# Antibody variants against a GIY-YIG domain-containing protein

A lone lysine interrupts a run of leucines and valines on one strand of the target, a GIY-YIG domain-containing protein from Pseudomonadota. That strand, its neighbours and the flanking helices formed the site for a series of antibody Fv variants.

Target sequence: MWHLYLLECKGGAYYAGITNNLDARFKAHLDGKGAKFTRANPPLKVLVSKQYANRSEASIAEAQLKRLPRSEKLAFFER

Starting Fv: VH: EVTLKESGPALVKPTQTLTLTCTFSGFSLSPNVIAGGWIRQPPGKALEWLANIYWVSFKLYNPSLKNRLTISKDTSKNQVVLTMTNMDPVDTATYYCARVFGDALSVWGQGTMVTVSS VL: DIQMTQSPSSLSASVGDRVTITCLASEDISGPLAWYQQKPGKAPKLLIYAASILKSGVPSRFSGSGSGTDYTLTISSLQPEDFATYYCQQYRGIPRTFGGGTKVEIK

The two are predicted to dock like this:
Amino acid sequence: MWHLYLLECKGGAYYAGITNNLDARFKAHLDGKGAKFTRANPPLKVLVSKQYANRSEASIAEAQLKRLPRSEKLAFFER
Amino acid sequence: EVTLKESGPALVKPTQTLTLTCTFSGFSLSPNVIAGGWIRQPPGKALEWLANIYWVSFKLYNPSLKNRLTISKDTSKNQVVLTMTNMDPVDTATYYCARVFGDALSVWGQGTMVTVSS
Amino acid sequence: DIQMTQSPSSLSASVGDRVTITCLASEDISGPLAWYQQKPGKAPKLLIYAASILKSGVPSRFSGSGSGTDYTLTISSLQPEDFATYYCQQYRGIPRTFGGGTKVEIK
Repeated sequence: MWHLYLLECKGGAYYAGITNNLDARFKAHLDGKGAKFTRANPPLKVLVSKQYANRSEASIAEAQLKRLPRSEKLAFFER
Repeated sequence: EVTLKESGPALVKPTQTLTLTCTFSGFSLSPNVIAGGWIRQPPGKALEWLANIYWVSFKLYNPSLKNRLTISKDTSKNQVVLTMTNMDPVDTATYYCARVFGDALSVWGQGTMVTVSS
Repeated sequence: DIQMTQSPSSLSASVGDRVTITCLASEDISGPLAWYQQKPGKAPKLLIYAASILKSGVPSRFSGSGSGTDYTLTISSLQPEDFATYYCQQYRGIPRTFGGGTKVEIK
């Protein structure tokens, strides 16, 4: 089971990613081991997530999400 | 679609502890991604936010009630639980749970009326 | 606490009218604002979040606008099923707070 997720980070920035273990991935971001962006912009919380059957579907969704302007990213998770 | 249902006692005596359970039903993405909140509405009065819980144990409480509230979840049962201590007649209200989505309250349960009376 | 002042407290309008409801925040909230519809005896339903984003499945006659402290819900052509009380809610600060509501009655 794969998750697409959206973080709220320090300063209000969004960070998007995929994982098969959301709790472990969020902990990695908190510990500064998740991504370069989240080391510079520490995560505050997971705003929303959505499940996909496999990594391929999650990756396609991640690419679609990353093309969207910030104002439309939350709405993507309603789809 | 997701639906929510509150369960708990309809009548509580003053000083007792109220425990309310919100059960999420429907086609869900994962139990560990459940995020929920609690809101109350006294009869004829405004809505008052109580607490939110997010899927990684992050929690927010209304500061005016923080010493009386505990929010938790059981992801294996798709449940969010609110405990409120030292109940008083002024706490009489309809209690709603809601799904937290991007910090908004996207889907609400039908509500459960809780009366606090001797 | 961020206070939300909602106006009007009630209004009456005819089917087809354009209806506007206003929320004023006591301090700058810069976007985290939701609008809810509540019918008698029912739970609130989310209409608009992030000030202007229409929730999936909500009719397009509903729209939200505003920034800073001033926010507006508009119903472009009022329908009989829109009779309800409408609430704004800010989720910028802690606690999250709601407006006092606007009761919309259909003539």

The structures and effects on binding were all predicted, so they are presumably sensible estimates, but none was measured. Numbering is sequential along each chain. Antibody residues are marked heavy or light, and unmarked residues belong to the target. Each round was compared with the parent sequence, the best design up to that point.

1. Light Tyr49Arg in the framework was paired with light Arg96His in CDR-L3. The starting Fv could not be placed reliably on the target, so neither original residue had assignable contacts. The predicted effect was negative. The variant had no dependable placement either, leaving no structural explanation, and both mutations were dropped.

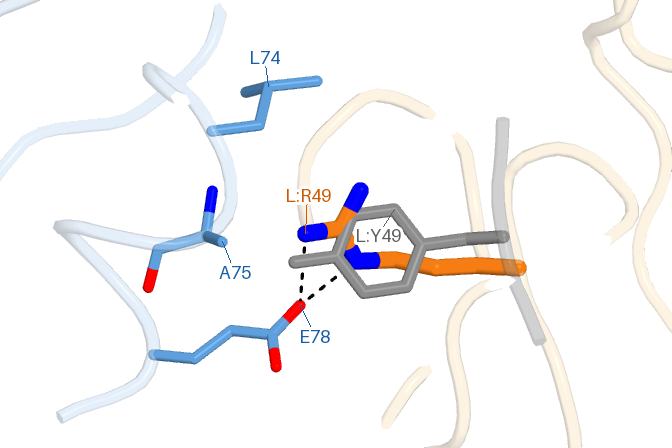
Light Tyr49Arg is shown with target Leu74, Ala75 and Glu78, with the old side chain gray, the new one orange and the target residues blue. Each close-up shows one of several predicted models, with close polar atoms joined by dashes; a bond that most other predictions lack is treated as absent in the text.

2. Heavy Tyr54Ser in CDR-H2 came with heavy Phe101Pro and Asp103Arg in CDR-H3, again with no known contacts to start from. Together they had a negative predicted effect, and the parent sequence stood. The docking remained uncertain, so the loss of two aromatic rings could not be separated from the charge reversal.

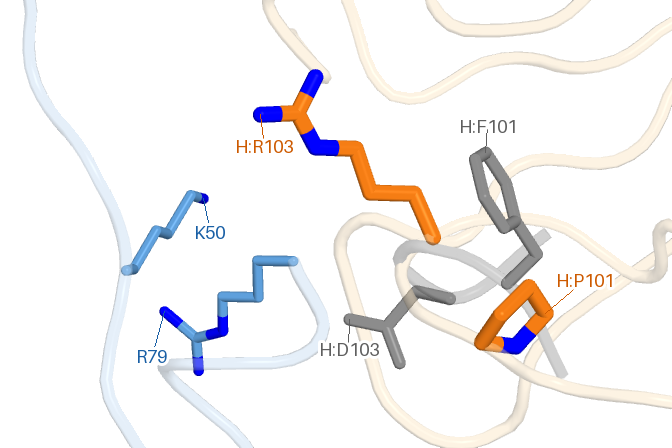
Heavy Asp103Arg and Phe101Pro are shown with target Lys50 and Arg79, with the old binder superimposed on the new pose.

3. Heavy Gly102Ala added a methyl group to CDR-H3, at a glycine with no defined partners. The predicted effect was positive, and the mutation was kept. The Fv now took a credible position, with the alanine grazing Leu47, Val48 and Leu74. Alanine probably restricted the loop's flexibility while offering a little nonpolar surface between strand and helix.

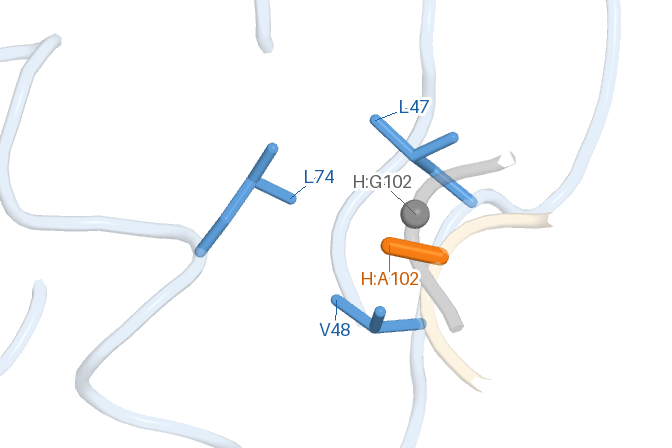
Heavy Gly102Ala is shown with target Leu47, Val48 and Leu74.

4. Heavy Val33Gln changed a CDR-H1 residue resting on Gln51, and heavy Ala102Val enlarged the alanine beside Leu47, Val48 and Leu74. The pair was discarded after a strongly negative predicted effect. The complex was no longer well defined. A branched valine may have crowded the strand, although the glutamine could also have contributed.

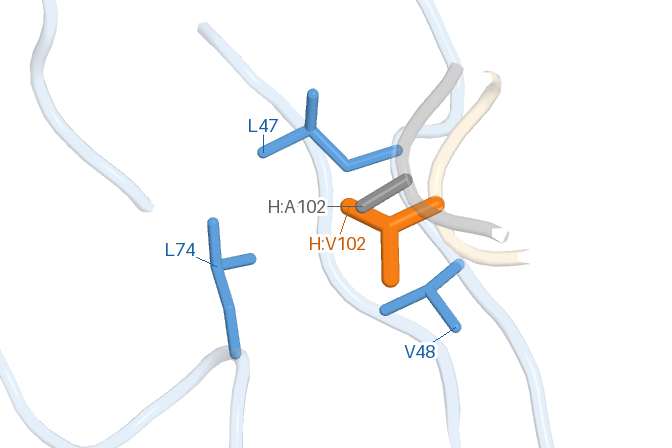
Heavy Ala102Val is shown with target Leu47, Val48 and Leu74.

5. Heavy Asp103Met replaced an aspartate that lay against Lys45 in a salt bridge, while light Ser56Thr altered a CDR-L2 residue whose backbone hydrogen-bonded to Glu78. The predicted effect was strongly negative, and neither was retained. Reliable docking was lost. Removing the lysine's countercharge seemed the likelier cause, serine to threonine being the milder change.

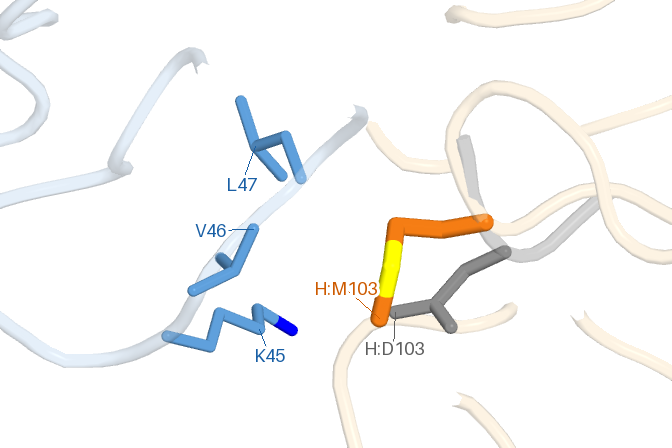
Heavy Asp103Met is shown with target Lys45, Val46 and Leu47.

6. Heavy Trp55Leu shrank a CDR-H2 residue that leaned on Leu22 and Val46. With a positive predicted effect, this variant became the parent sequence. The leucine settled against Phe26, and across the interface light Lys55 gained a salt bridge to Glu78. That distant gain suggested that a smaller hydrophobic side chain let the whole Fv reseat.

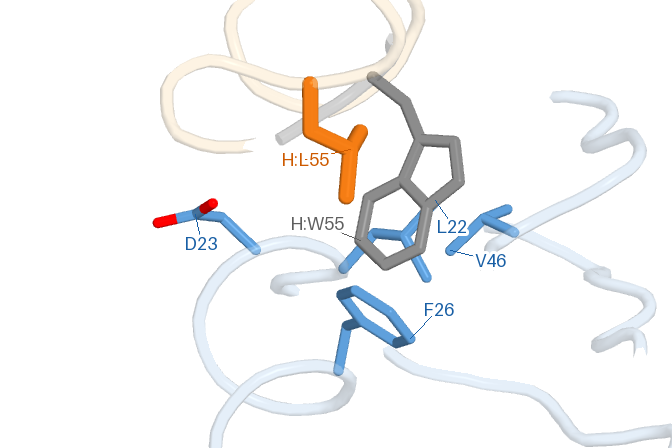
Heavy Trp55Leu is shown with target Leu22, Asp23, Phe26 and Val46, with the old binder superimposed on the new pose.

7. Heavy Val33Glu was combined with light Pro32Lys in CDR-L1. The valine had skimmed His3, Ser49 and Gln51, and the proline had no consistent partner. The predicted effect was strongly positive, and both were carried forward. Light Lys32 formed a salt bridge with Glu8, whereas heavy Glu33 only brushed Gln51. CDR-H2 also shifted: heavy Leu55 left Phe26 for Val48, heavy Tyr54 met Lys45, and heavy Val56 met Asp23. The new charge pair was a plausible explanation, but neither mutation was tested alone.

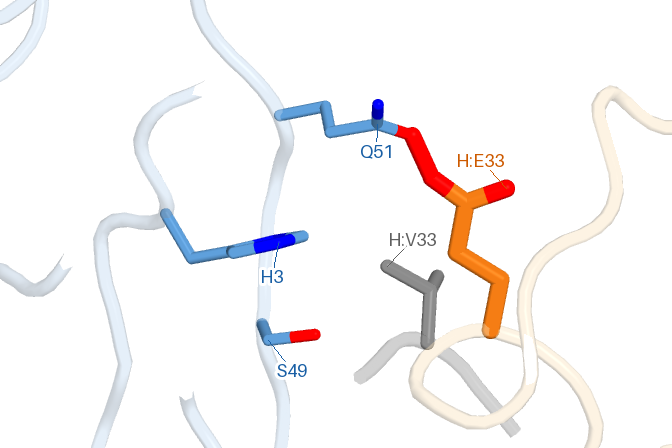
Heavy Val33Glu is shown with target His3, Ser49 and Gln51.

8. Heavy Phe101Arg replaced a ring seated against Val48, Phe77 and Glu78, and light Lys55Arg changed a residue by then only glancing off Glu78. Here the predicted effect was strongly negative, leaving the parent sequence unchanged. Heavy Arg101 held on to Val48 alone, while light Arg55 stayed marginal. Putting a charge in place of an aromatic ring on this largely hydrophobic patch probably did most of the harm.

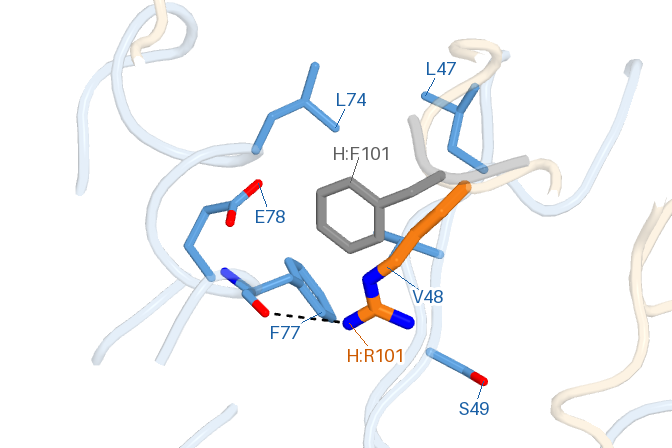
Heavy Phe101Arg is shown with target residues including Val48, Leu74, Phe77 and Glu78.

9. Heavy Phe58Gln and Leu60Glu made CDR-H2 more polar. The phenylalanine had rested on Lys45, and the leucine had made no lasting contact. Both entered the parent sequence, as the predicted effect was positive. Heavy Gln58 lay against Phe26 and Lys45 and hydrogen-bonded to the Leu44 backbone, heavy Glu60 formed a salt bridge with Lys45, and heavy Asp103 closed against the same lysine. Polar, acidic surroundings presumably suited its charge, though the credit could not be divided.

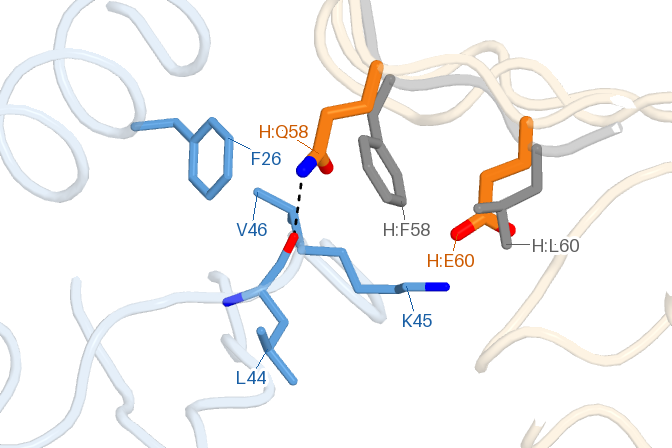
Heavy Phe58Gln and Leu60Glu are shown with target Phe26, Leu44, Lys45 and Val46.

10. Heavy Ser57Asp altered a CDR-H2 residue just reaching Asp23, and light Ile53Phe enlarged a CDR-L2 residue sitting on Leu74. The predicted effect proved strongly negative, and the pair was set aside. Yet the phenylalanine reached both Ser71 and Leu74, the heavy Asp57 backbone hydrogen-bonded to Asp23, and heavy Glu33 bonded to the Lys50 backbone. These contacts did not explain the result, although repulsion between the aspartates or crowding by the ring was possible.

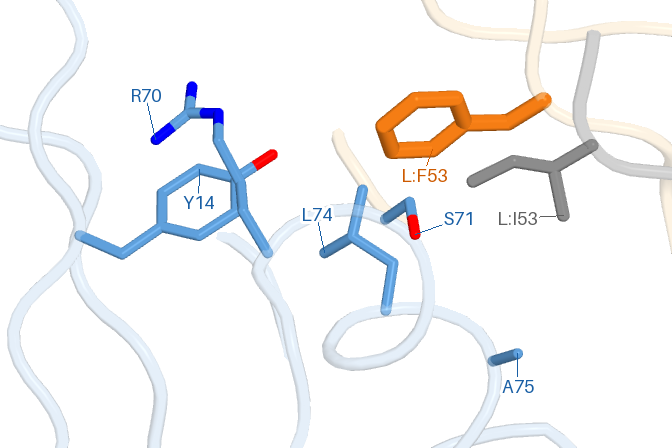
Light Ile53Phe is shown with target residues including Ser71, Leu74 and Ala75.

11. Heavy Asn32Ser and Glu33Thr in CDR-H1 were joined by heavy Tyr54Asp. The asparagine had contacted Leu22, the glutamate had lain along Gln51 and bonded to its backbone, and the tyrosine had grazed Lys45. The predicted effect was positive, and all three stayed. Heavy Thr33 hydrogen-bonded through its own backbone to Gln51, which heavy Ser32 brushed and heavy Leu29 now leaned on. Heavy Asp54 found no stable partner. Heavy Ser30 lost its bond to Gln51, heavy Val56 left Asp23, and heavy Gln58 left Lys45. Shorter side chains may have seated CDR-H1 better, but no single mutation could be credited.

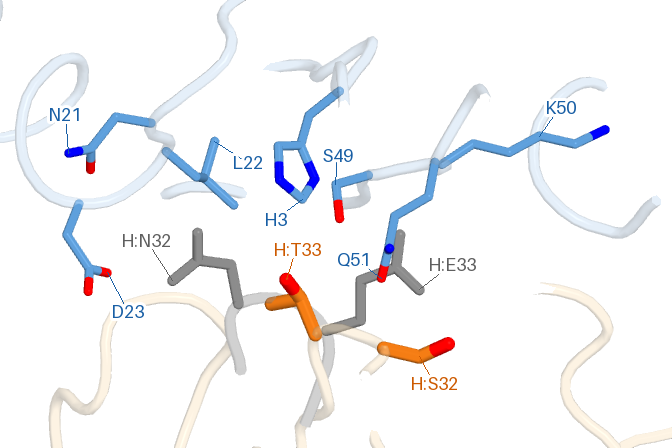
Heavy Glu33Thr and Asn32Ser are shown with target residues including Leu22, Ser49 and Gln51.

12. Heavy Ala102Leu was paired with light Ser56Arg. The alanine had touched Leu74 and shared a main-chain hydrogen bond with Leu47, while the serine's backbone bonded to Glu78. A strongly negative predicted effect ruled the pair out. Both bonds survived, the leucine added Val48, and the arginine lay against Glu78 and bonded to its backbone. However, heavy Leu29 and Thr33 lost Gln51, and heavy Leu55 lost Val46. Extra bulk in CDR-H3 may have levered the neighbouring loops away.

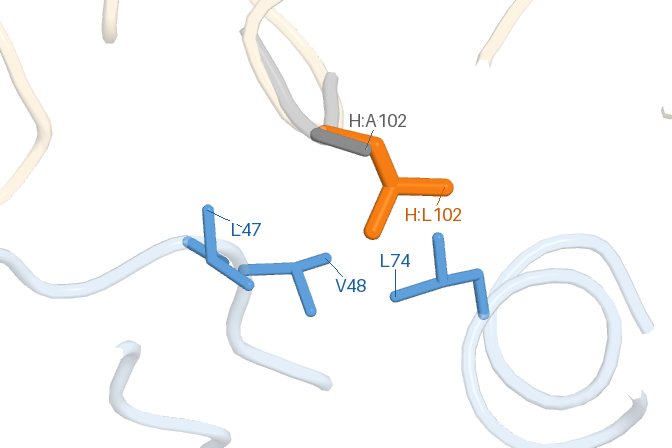
Heavy Ala102Leu is shown with target Leu47, Val48 and Leu74.

13. Light Ser56Leu was tried alone, at the serine whose backbone bonded to Glu78. The predicted effect was essentially neutral, so serine remained. Leucine preserved the bond and added side-chain contact with Glu78. The position apparently worked through its backbone, which pointed toward the heavy-chain mutations in rounds 5 and 12 without proving them responsible.

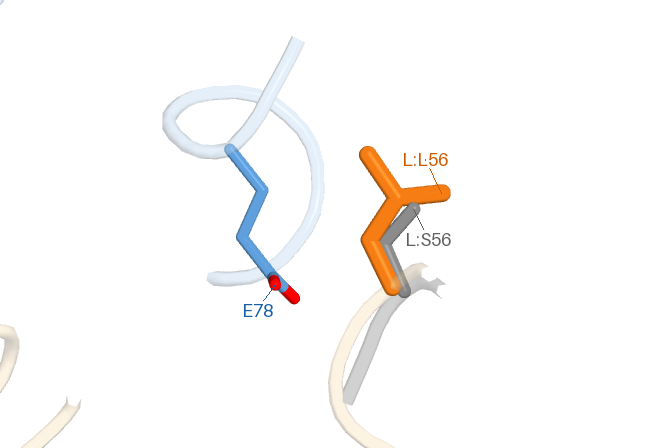
Light Ser56Leu is shown with target Glu78.

14. Heavy Leu55Thr changed a residue covering Val46, Val48 and Ser49, and light Tyr49Gln replaced a tyrosine that lay across Leu74 and Glu78 and hydrogen-bonded to the latter. The predicted effect was strongly negative, and the parent sequence was retained. The threonine only skimmed Leu22, Asp23 and Ser49, the glutamine scarcely reached Leu74, and light Ile53 lost that leucine. Gln51 passed from heavy Leu29 and Thr33 to heavy Ser30 and Ser32. Hydrophobic packing had probably weakened on both chains at once.

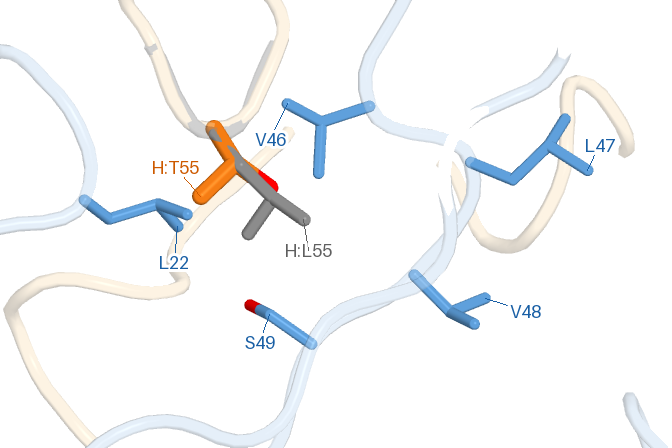
Heavy Leu55Thr is shown with target residues including Leu22, Val46, Val48 and Ser49.

15. Heavy Leu55Thr was combined with heavy Asp103Met. The leucine had covered Val46, Val48 and Ser49, and the aspartate had paired with Lys45 while lying near the like-charged Glu8. The predicted effect was negative, and neither was adopted. Threonine again made only faint contacts, and Gln51 changed partners as before. Methionine rested on Lys45 and Leu47 without a salt bridge. The recurring pattern suggested that threonine was too small or polar for the strand, though its cost was never isolated.

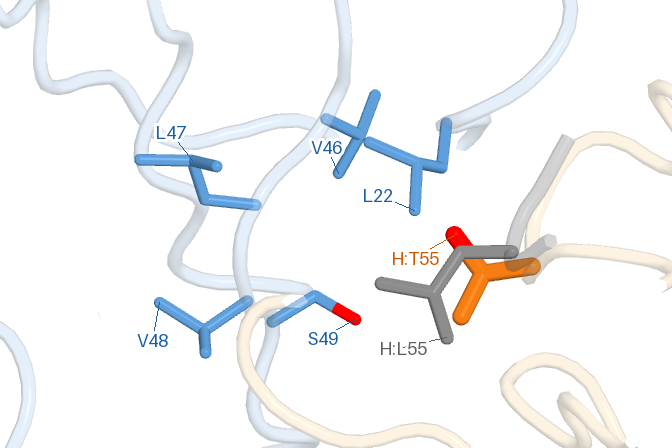
Heavy Leu55Thr is shown with target Leu22 and the strand from Val46 to Ser49.

The best design overall came from round 11: VH: EVTLKESGPALVKPTQTLTLTCTFSGFSLSPSTIAGGWIRQPPGKALEWLANIDLVSQKEYNPSLKNRLTISKDTSKNQVVLTMTNMDPVDTATYYCARVFADALSVWGQGTMVTVSS VL: DIQMTQSPSSLSASVGDRVTITCLASEDISGKLAWYQQKPGKAPKLLIYAASILKSGVPSRFSGSGSGTDYTLTISSLQPEDFATYYCQQYRGIPRTFGGGTKVEIK

It differed from the start by heavy Asn32Ser, Val33Thr, Tyr54Asp, Trp55Leu, Phe58Gln, Leu60Glu and Gly102Ala, together with light Pro32Lys. Their combined predicted effect was strongly positive, and the interface was modelled with confidence.

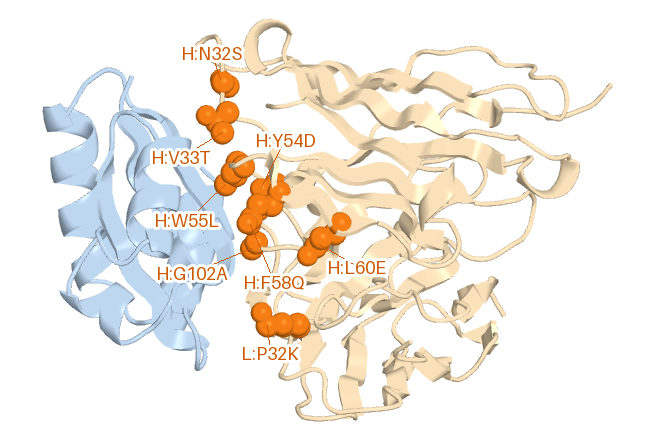
The whole final complex is shown with the target pale blue, the binder pale orange and the side chains that differ from the start as orange spheres.

The predictions favored a closely fitted hydrophobic centre. Heavy 101 suited an aromatic ring against Val48 and Phe77, and heavy 102 a small alanine beside Leu74, with its backbone bonded to Leu47. Heavy 55 suited a mid-sized aliphatic side chain over Val46 and Val48, next to heavy Val56 on Leu22 and Phe26. Light Tyr49 and Ile53 covered Leu74, with the tyrosine also bonding to Glu78.

Around that centre, the predictions favored complementary charges: a lysine at light 32 for Glu8, and an aspartate at heavy 103 for Lys45. Polar residues at heavy 58 and 60 helped as a pair, although neither was among the final design's main contacts. Backbone hydrogen bonds held the edges, from heavy Pro31 and Thr33 to Gln51 and from light 56 to Glu78.

The choices to avoid were glycine at heavy 102 and tryptophan at heavy 55. On the less certain evidence of combined mutations, so were anything larger than alanine at heavy 102, threonine at heavy 55, and loss of the heavy 103 acid or of the rings at heavy 101 and light 49. Extra local contacts did not by themselves improve predicted binding, particularly when neighbouring loops lost theirs.